The binder, a nanobody, covered a largely polar patch of loops, flanked by a little strand and helix, on a bacterial protein annotated as Neuromedin U. All structures and binding effects described here were computational predictions, not measurements.

Target sequence: MSRFHSGTLAGILALVLLNAASAQAQDGNLAQQAQNPIANLISVPFQNNTNFNVGPYDNDQNILNIQPVIPFKLNEDWNLVTRWILPVVYQPAVYQGDESDFGLGNFNPSFFFVNQVSPTLMIGAGPTFLLPTATDNSLGPEKWGAGPTAAIVWTPSKWVVGALVNNIWSFAGDGSDPDVNAFLFQYFVNYNLKNGWYLTSAPIITANWEAPSDDQWTLPFGGGVGRVFNIGSQPVNMSLQAYDNVITPQNGPDWQARFQIQLLFPTGG

Starting nanobody: QVQLQESGGGLVQAGGSLRLSCAASGNKASLKEMGWYRQAPGKEREFVAAIFYDGDTDYADSVKGRFTISRDNAKNTVYLQMNSLKPEDTAVYYCASGYPEYWGQGTQVTVSS

Predicted starting complex, target first:
Amino acid sequence: MSRFHSGTLAGILALVLLNAASAQAQDGNLAQQAQNPIANLISVPFQNNTNFNVGPYDNDQNILNIQPVIPFKLNEDWNLVTRWILPVVYQPAVYQGDESDFGLGNFNPSFFFVNQVSPTLMIGAGPTFLLPTATDNSLGPEKWGAGPTAAIVWTPSKWVVGALVNNIWSFAGDGSDPDVNAFLFQYFVNYNLKNGWYLTSAPIITANWEAPSDDQWTLPFGGGVGRVFNIGSQPVNMSLQAYDNVITPQNGPDWQARFQIQLLFPTGG
Amino acid sequence: QVQLQESGGGLVQAGGSLRLSCAASGNKASLKEMGWYRQAPGKEREFVAAIFYDGDTDYADSVKGRFTISRDNAKNTVYLQMNSLKPEDTAVYYCASGYPEYWGQGTQVTVSS
Repeated sequence: MSRFHSGTLAGILALVLLNAASAQAQDGNLAQQAQNPIANLISVPFQNNTNFNVGPYDNDQNILNIQPVIPFKLNEDWNLVTRWILPVVYQPAVYQGDESDFGLGNFNPSFFFVNQVSPTLMIGAGPTFLLPTATDNSLGPEKWGAGPTAAIVWTPSKWVVGALVNNIWSFAGDGSDPDVNAFLFQYFVNYNLKNGWYLTSAPIITANWEAPSDDQWTLPFGGGVGRVFNIGSQPVNMSLQAYDNVITPQNGPDWQARFQIQLLFPTGG
Repeated sequence: QVQLQESGGGLVQAGGSLRLSCAASGNKASLKEMGWYRQAPGKEREFVAAIFYDGDTDYADSVKGRFTISRDNAKNTVYLQMNSLKPEDTAVYYCASGYPEYWGQGTQVTVSS
């Protein structure tokens, strides 16, 4: 079993960011699309979230979300934007007697019917689903879930500002596993700088409505920096963010770091 | 997927004024930022002014204080009010959108001394 070395990851991230600073910058239009979760842009984010000091043993949870976004044009004003989230999870021991686990979490596809309301405003809504693909019950309950999801994105000048909200209720699966009744609200604020750099804050606020009332919410606060640039001919978006969990369940993480690399596939030339 | 049509060019004496218009249609997201570029004979195309859908503007240093860009979002039309024109402003003026990805055919502005 290999141990995770925090200094090595910080060094690798620093070297990647230093190389990104030397690469050719992308224009601001692609950066704004990369920052928009319902953009008309094919992309593949690899979003790594490390949740620090989980439970009484002060262990770390790691969640890598592989989340392709694939849009389909419906007409001049409407797109169908599909988002597919496959979590790859390292779950540490949280309670006495638990063992750590590594594997897949529950697959979460979402479908947004997106309207371009104006050149700077888009809204989208549709269904989201939870599929029981977790490779172990410690990584997710064996439950099928569904619910509504919605997003709004506003892009005045150099800003990309918006929110995404959903709730997923389980409706089928192993009756011995916990029911899912999960709320997610993410707001995001991005400010684009020169040469593809940007400032970002995109906390993911969650609630587990099945938990005791004192242990339902996780409310992070923080932000970070990112850059959109080319590696050769391949446009990418990289970012690093840190969040303090100002509200968290009793055994929830104290703080989190988010590293993302997102491959971008713009059309045209 | 974006069509841009300029109008309003012509011949004018130095010190005079001219107003260019650019009517746009097509993909709404590509019309977020619109602007004007110009190209004099034998020179590279250069930035003149840009305006965002929310009204923010940017100008080249050579035209600040003399040119004013505006837009009518209901008509998807962008205007360039050019005052205190100089012979060095003589060029073909192009409307552009999308950083810029889309271009109009251009309109000639000639400033005589």

Residues are numbered sequentially along each chain, not by an antibody scheme. Each variant was compared with the template, the best design up to that point.

## Variant 1: Y53W

Binding was evaluated for Y53W, which was predicted neither to help nor to hurt. In CDR2, Tyr53 had rested against target Ser118, Pro119 and Thr120, and tryptophan kept the last two. Either aromatic ring apparently suited this surface. The template stayed unchanged.

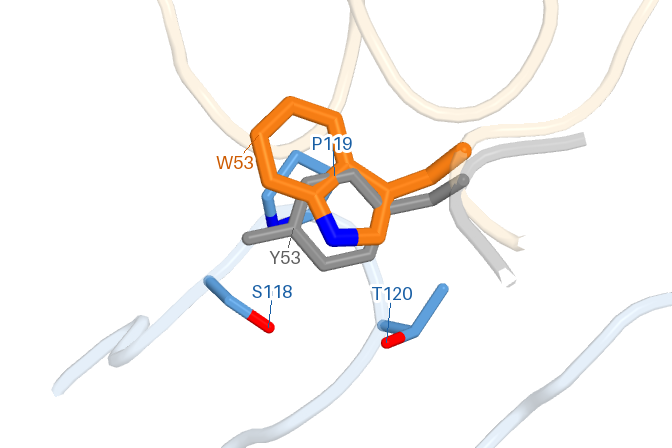
Y53W beside target Ser118, Pro119 and Thr120, with the old side chain gray, the new one orange and the target blue. Dashes in these pictures mark polar contacts in a single prediction; some don't hold up in repeat predictions, and the text doesn't count them.

## Variant 2: K28R

This variant carried K28R, and predicted affinity decreased. In CDR1, Lys28 had formed a salt bridge with target Asp77, hydrogen-bonded to the Gln116 backbone and touched Gln116 and Ser118. Arginine preserved the charge but gave no reliable pose, so the contacts could not explain the loss.

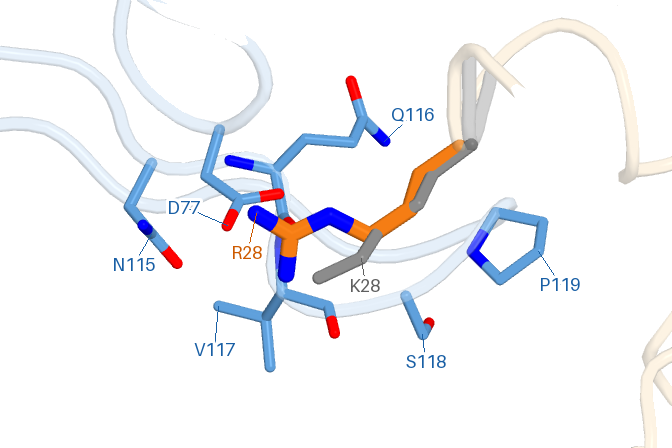
K28R overlaid on the template's pose, near target Asp77, Gln116 and Ser118.

## Variant 3: K28R, Y53W, G98S

For this binder, K28R, Y53W and G98S together hindered predicted binding. Gly98, in CDR3, had made no lasting target contact, and the variant's placement was uncertain. K28R alone had already been unfavorable, so the serine could not be singled out.

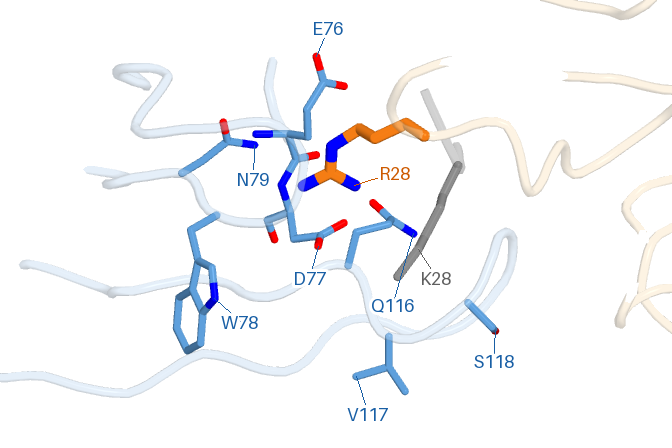
K28R overlaid on the template's pose, near target Glu76, Asp77 and Gln116.

## Variant 4: K28Y, K32I, Y99N

With K28Y, K32I and Y99N, the binder was predicted to grip far worse. Lys32, in CDR1, had hydrogen-bonded to target Gln32 and Thr155, which an isoleucine side chain cannot do. Tyr99, in CDR3, had lain against target Asp27 and Asn29. No dependable complex emerged, perhaps because both lysines were removed at once.

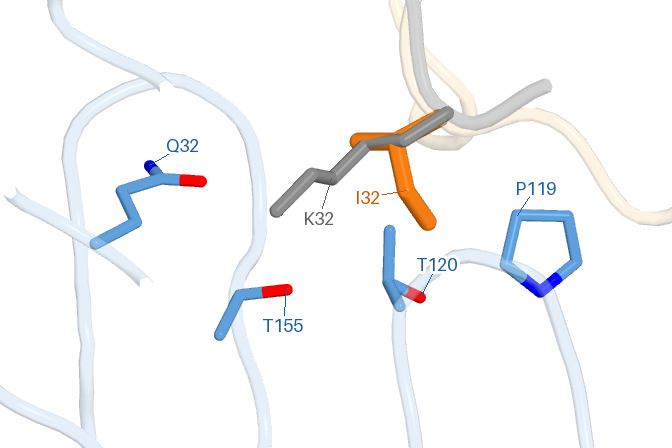
K32I overlaid on the template's pose, near target Gln32, Pro119, Thr120 and Thr155.

## Variant 5: K28L, Y53H, Y99H

Binding was evaluated for K28L, Y53H and Y99H, which together hurt it severely in the prediction. Leucine offered no charge for target Asp77, and the histidines shrank two contacting rings. The pose was unresolved, and any of these changes might have mattered.

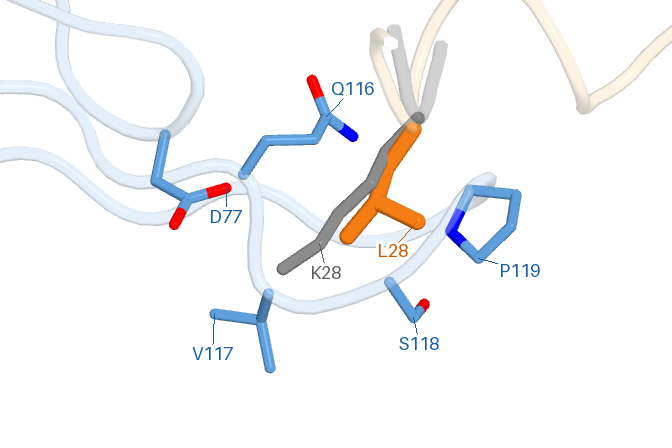
K28L near target Asp77, Gln116 and Ser118.

## Variant 6: K28D, A29I, D56T

This variant combined K28D, A29I and D56T, and computed affinity fell. Ala29, in CDR1, had only grazed target Gln116 and Pro119, while Asp56, in CDR2, had hydrogen-bonded to target Ser157. No trustworthy pose remained. Repulsion between the new aspartate and target Asp77 was one plausible cause.

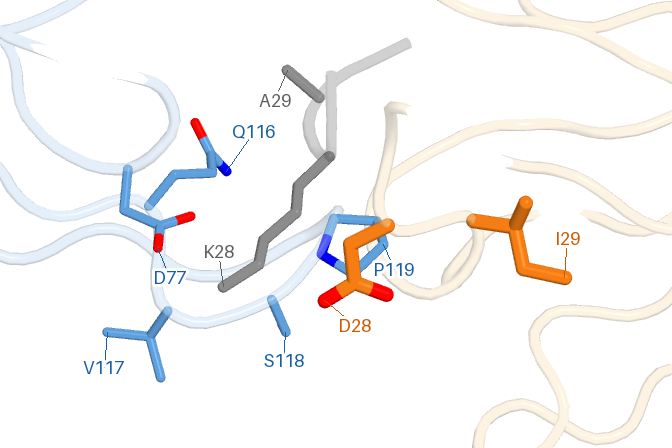
K28D and A29I overlaid on the template's pose, near target Asp77, Gln116 and Pro119.

## Variant 7: A29K, F52D, D56H

For this binder, A29K, F52D and D56H greatly hindered modelled binding. Lysine added length and charge at a marginal contact, while the two CDR2 substitutions replaced residues that had touched target Ser157. The binder could not be placed reliably, and the effects could not be separated.

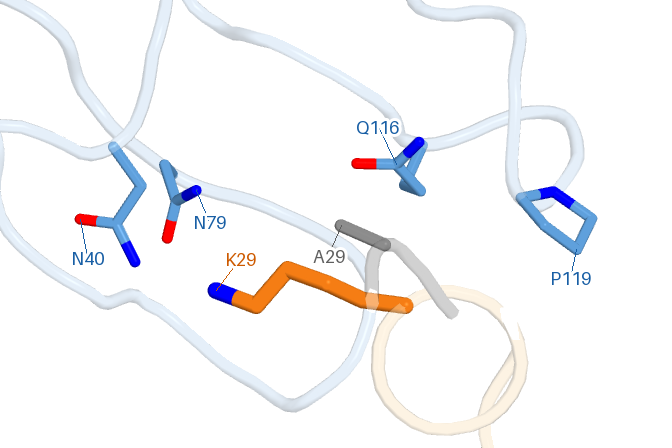
A29K near target Gln116 and Pro119.

## Variant 8: F52Y, D54F, D56S

With F52Y, D54F and D56S, the expected grip was much weaker. Asp54, in CDR2, had touched target Pro156 and hydrogen-bonded to the Ser157 backbone. The model found no convincing arrangement, possibly because the loop lost both aspartates that had bonded to Ser157.

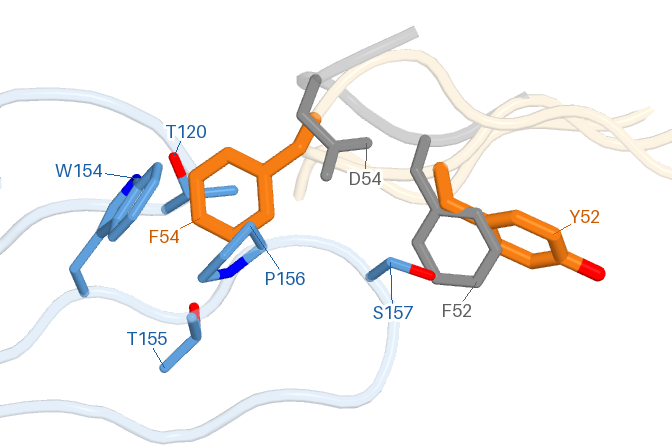
D54F and F52Y overlaid on the template's pose, near target Thr155, Pro156 and Ser157.

## Variant 9: F52E

Binding was evaluated for F52E, which was predicted to help greatly. Glutamate lay against target Ser157, as phenylalanine had. Elsewhere, binder Asn27 gained a hydrogen bond to the target Glu76 backbone, while Lys28 lost its bond to target Gln116 and Tyr99 left target Asp27.

A long polar side chain may have suited this polar loop better than a ring, but the contacts did not explain so large a gain. This variant became the template.

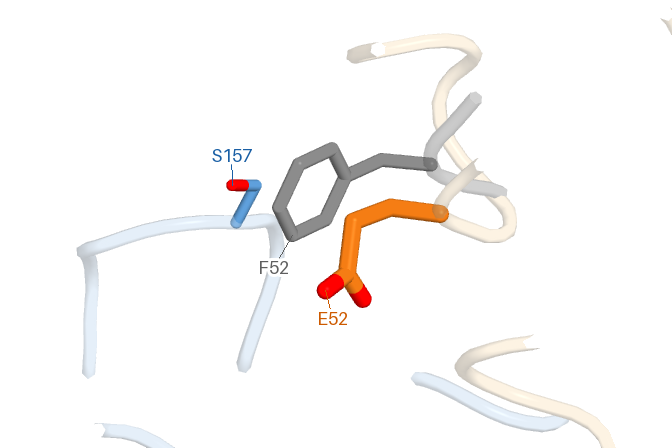
F52E beside target Ser157.

## Variant 10: N27S, E52A, Y53D

This variant carried N27S, E52A and Y53D, and predicted affinity dropped sharply. The substitutions shortened the residues facing target Glu76 and Ser157 and replaced the ring on target Pro119 and Thr120 with a charge. No credible pose was found to show which mattered most.

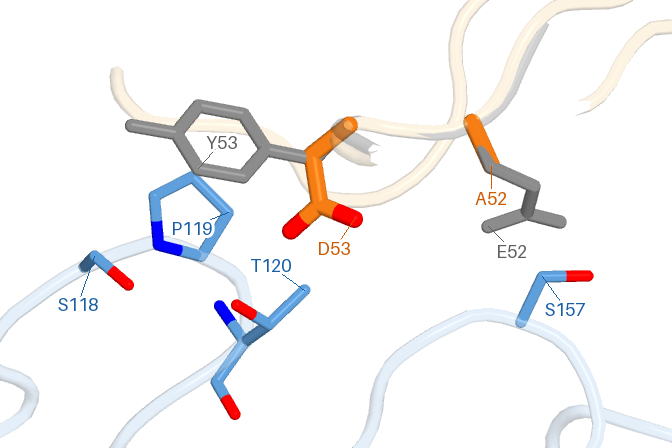
Y53D and E52A overlaid on the template's pose, near target Pro119, Thr120 and Ser157.

## Variant 11: G26D

For this binder, G26D strongly hindered predicted binding. Neither residue at this CDR1 position held a steady target contact. Yet binder Asn27 lost its bond to target Glu76, Lys28 left Ser118 and Glu52 left Ser157. Binder Lys32 gained packing on target Thr155 and Tyr99 a hydrogen bond to target Asn29, without compensating. Glycine may have allowed a loop shape that aspartate disfavored.

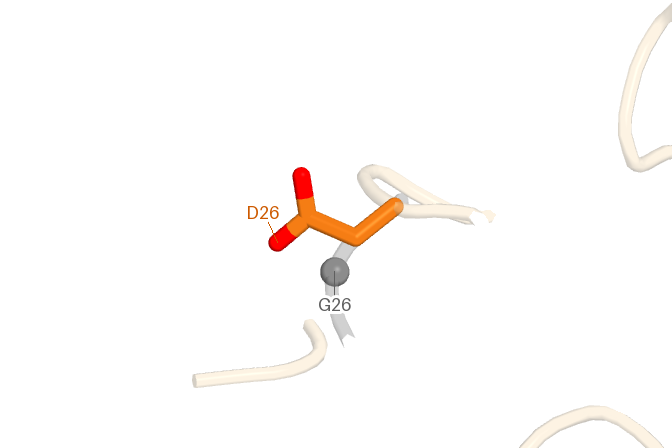
G26D, with the old binder overlaid on the new pose and no target residue close enough to draw.

## Variant 12: K28R, Y53W, P100G

With K28R, Y53W and P100G, the binder was predicted to grip better. Arg28 kept the salt bridge to target Asp77, added a backbone hydrogen bond with it, bonded to the Gln116 backbone and reached Pro119. Trp53 covered target Pro119 and Thr120, as tyrosine had. Neither residue at CDR3 position 100 made steady contact. Binder Asp56 gained a salt bridge to target Lys158, and Asn27 exchanged its bond to target Glu76 for packing.

Arginine's broad, charged tip can serve several partners, but K28R had been unfavorable before, so any benefit probably depended on Glu52, Gly100 or both. All three substitutions entered the template, with none credited alone.

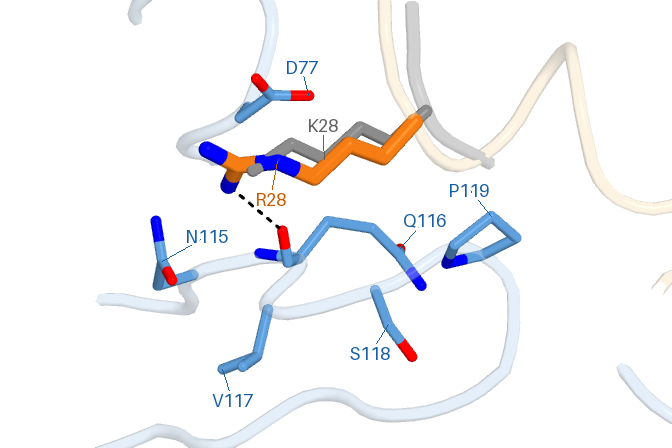
K28R near target Asp77, Gln116, Ser118 and Pro119.

## Variant 13: R28Y, D54R, Y99A

Binding was evaluated for R28Y, D54R and Y99A, which were computed to hurt it badly. The variant removed the charge paired with target Asp77, reversed a charge near target Ser157 and Lys158, and deleted the ring on target Asn29. Its pose was too uncertain to distinguish these possible causes.

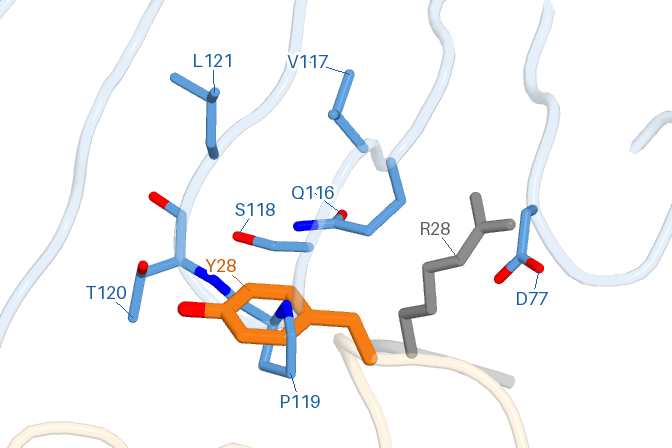
R28Y overlaid on the template's pose, near target Asp77, Gln116 and Pro119.

## Variant 14: R28K, W53Y, D54E

This variant combined R28K, W53Y and D54E, and modelled affinity decreased. Lys28 kept the salt bridge and bonded to the target Val117 backbone, but lacked arginine's hydrogen bonds to Asp77 and Gln116 and its contact with Pro119. Tyr53 regained target Ser118, and Glu54 kept the bond to Ser157 while touching Pro156.

Binder Lys32 switched its hydrogen bond from target Thr155 to the Ser157 backbone, and Asn27 and Asp56 lost packing. Either the lysine's smaller network or the longer glutamate might have been responsible.

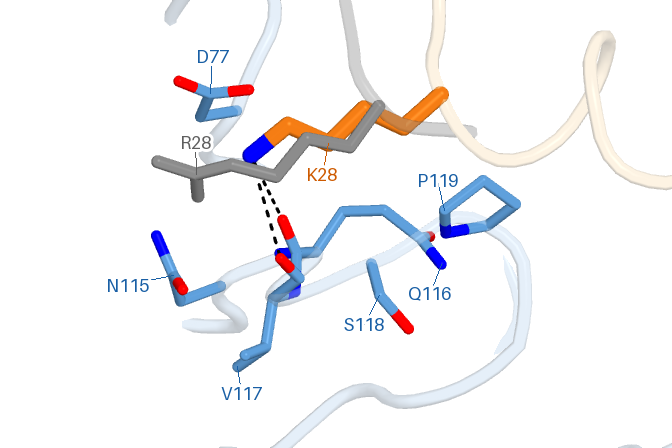
R28K near target Asp77, Gln116 and Val117.

## Variant 15: N27W

With N27W, the predicted grip was far poorer. In CDR1, Asn27 had nestled against target Glu76, whereas tryptophan left the binder without a well-defined pose. The bulky ring may have fitted poorly beside this acidic loop.

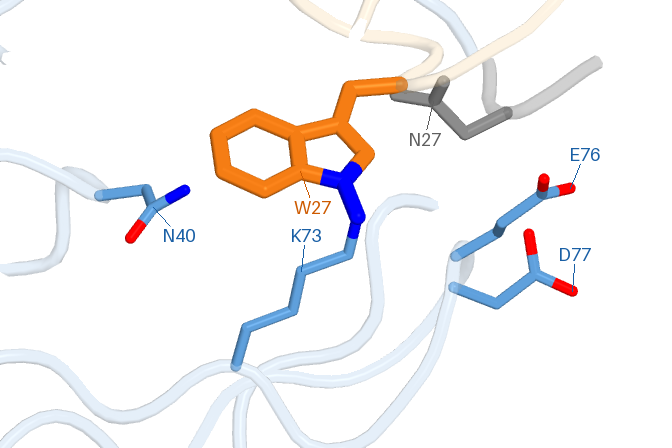
N27W near target Lys73, Glu76 and Asp77.

## The best design

Variant 12 was best overall, carrying K28R, F52E, Y53W and P100G. It had a confidently modelled interface and was predicted to bind far better than the starting nanobody.

Final sequence: QVQLQESGGGLVQAGGSLRLSCAASGNRASLKEMGWYRQAPGKEREFVAAIEWDGDTDYADSVKGRFTISRDNAKNTVYLQMNSLKPEDTAVYYCASGYGEYWGQGTQVTVSS

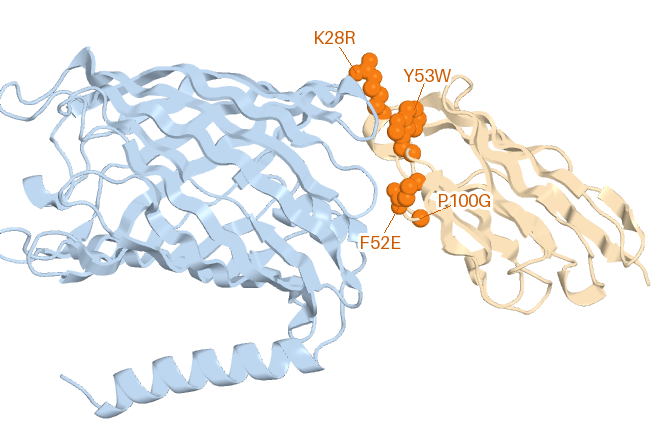
The final complex, with the target pale blue, the binder pale orange and side chains that differ from the start as orange spheres.

## What the target wanted

In CDR1, the predictions favored a positive side chain at position 28 to pair with target Asp77, with arginine succeeding only alongside other substitutions. The best design also kept Lys32 bonded to target Gln32 and Thr155, a compact Asn27 against Glu76, and a small Ala29 against Gln116.

In CDR2, they favored Glu52, Asp54 and Asp56 around target Ser157 and Lys158, and tyrosine or tryptophan at 53 over Pro119 and Thr120. Glu52 was the only substitution to improve predicted binding on its own. In CDR3, Tyr99 stayed against target Asn29.

The clearest things to avoid were aspartate in place of Gly26 and tryptophan at 27, each tested alone. Removing the positive charge at 28 or stripping the CDR2 aspartates also accompanied predicted losses, though always together with other changes.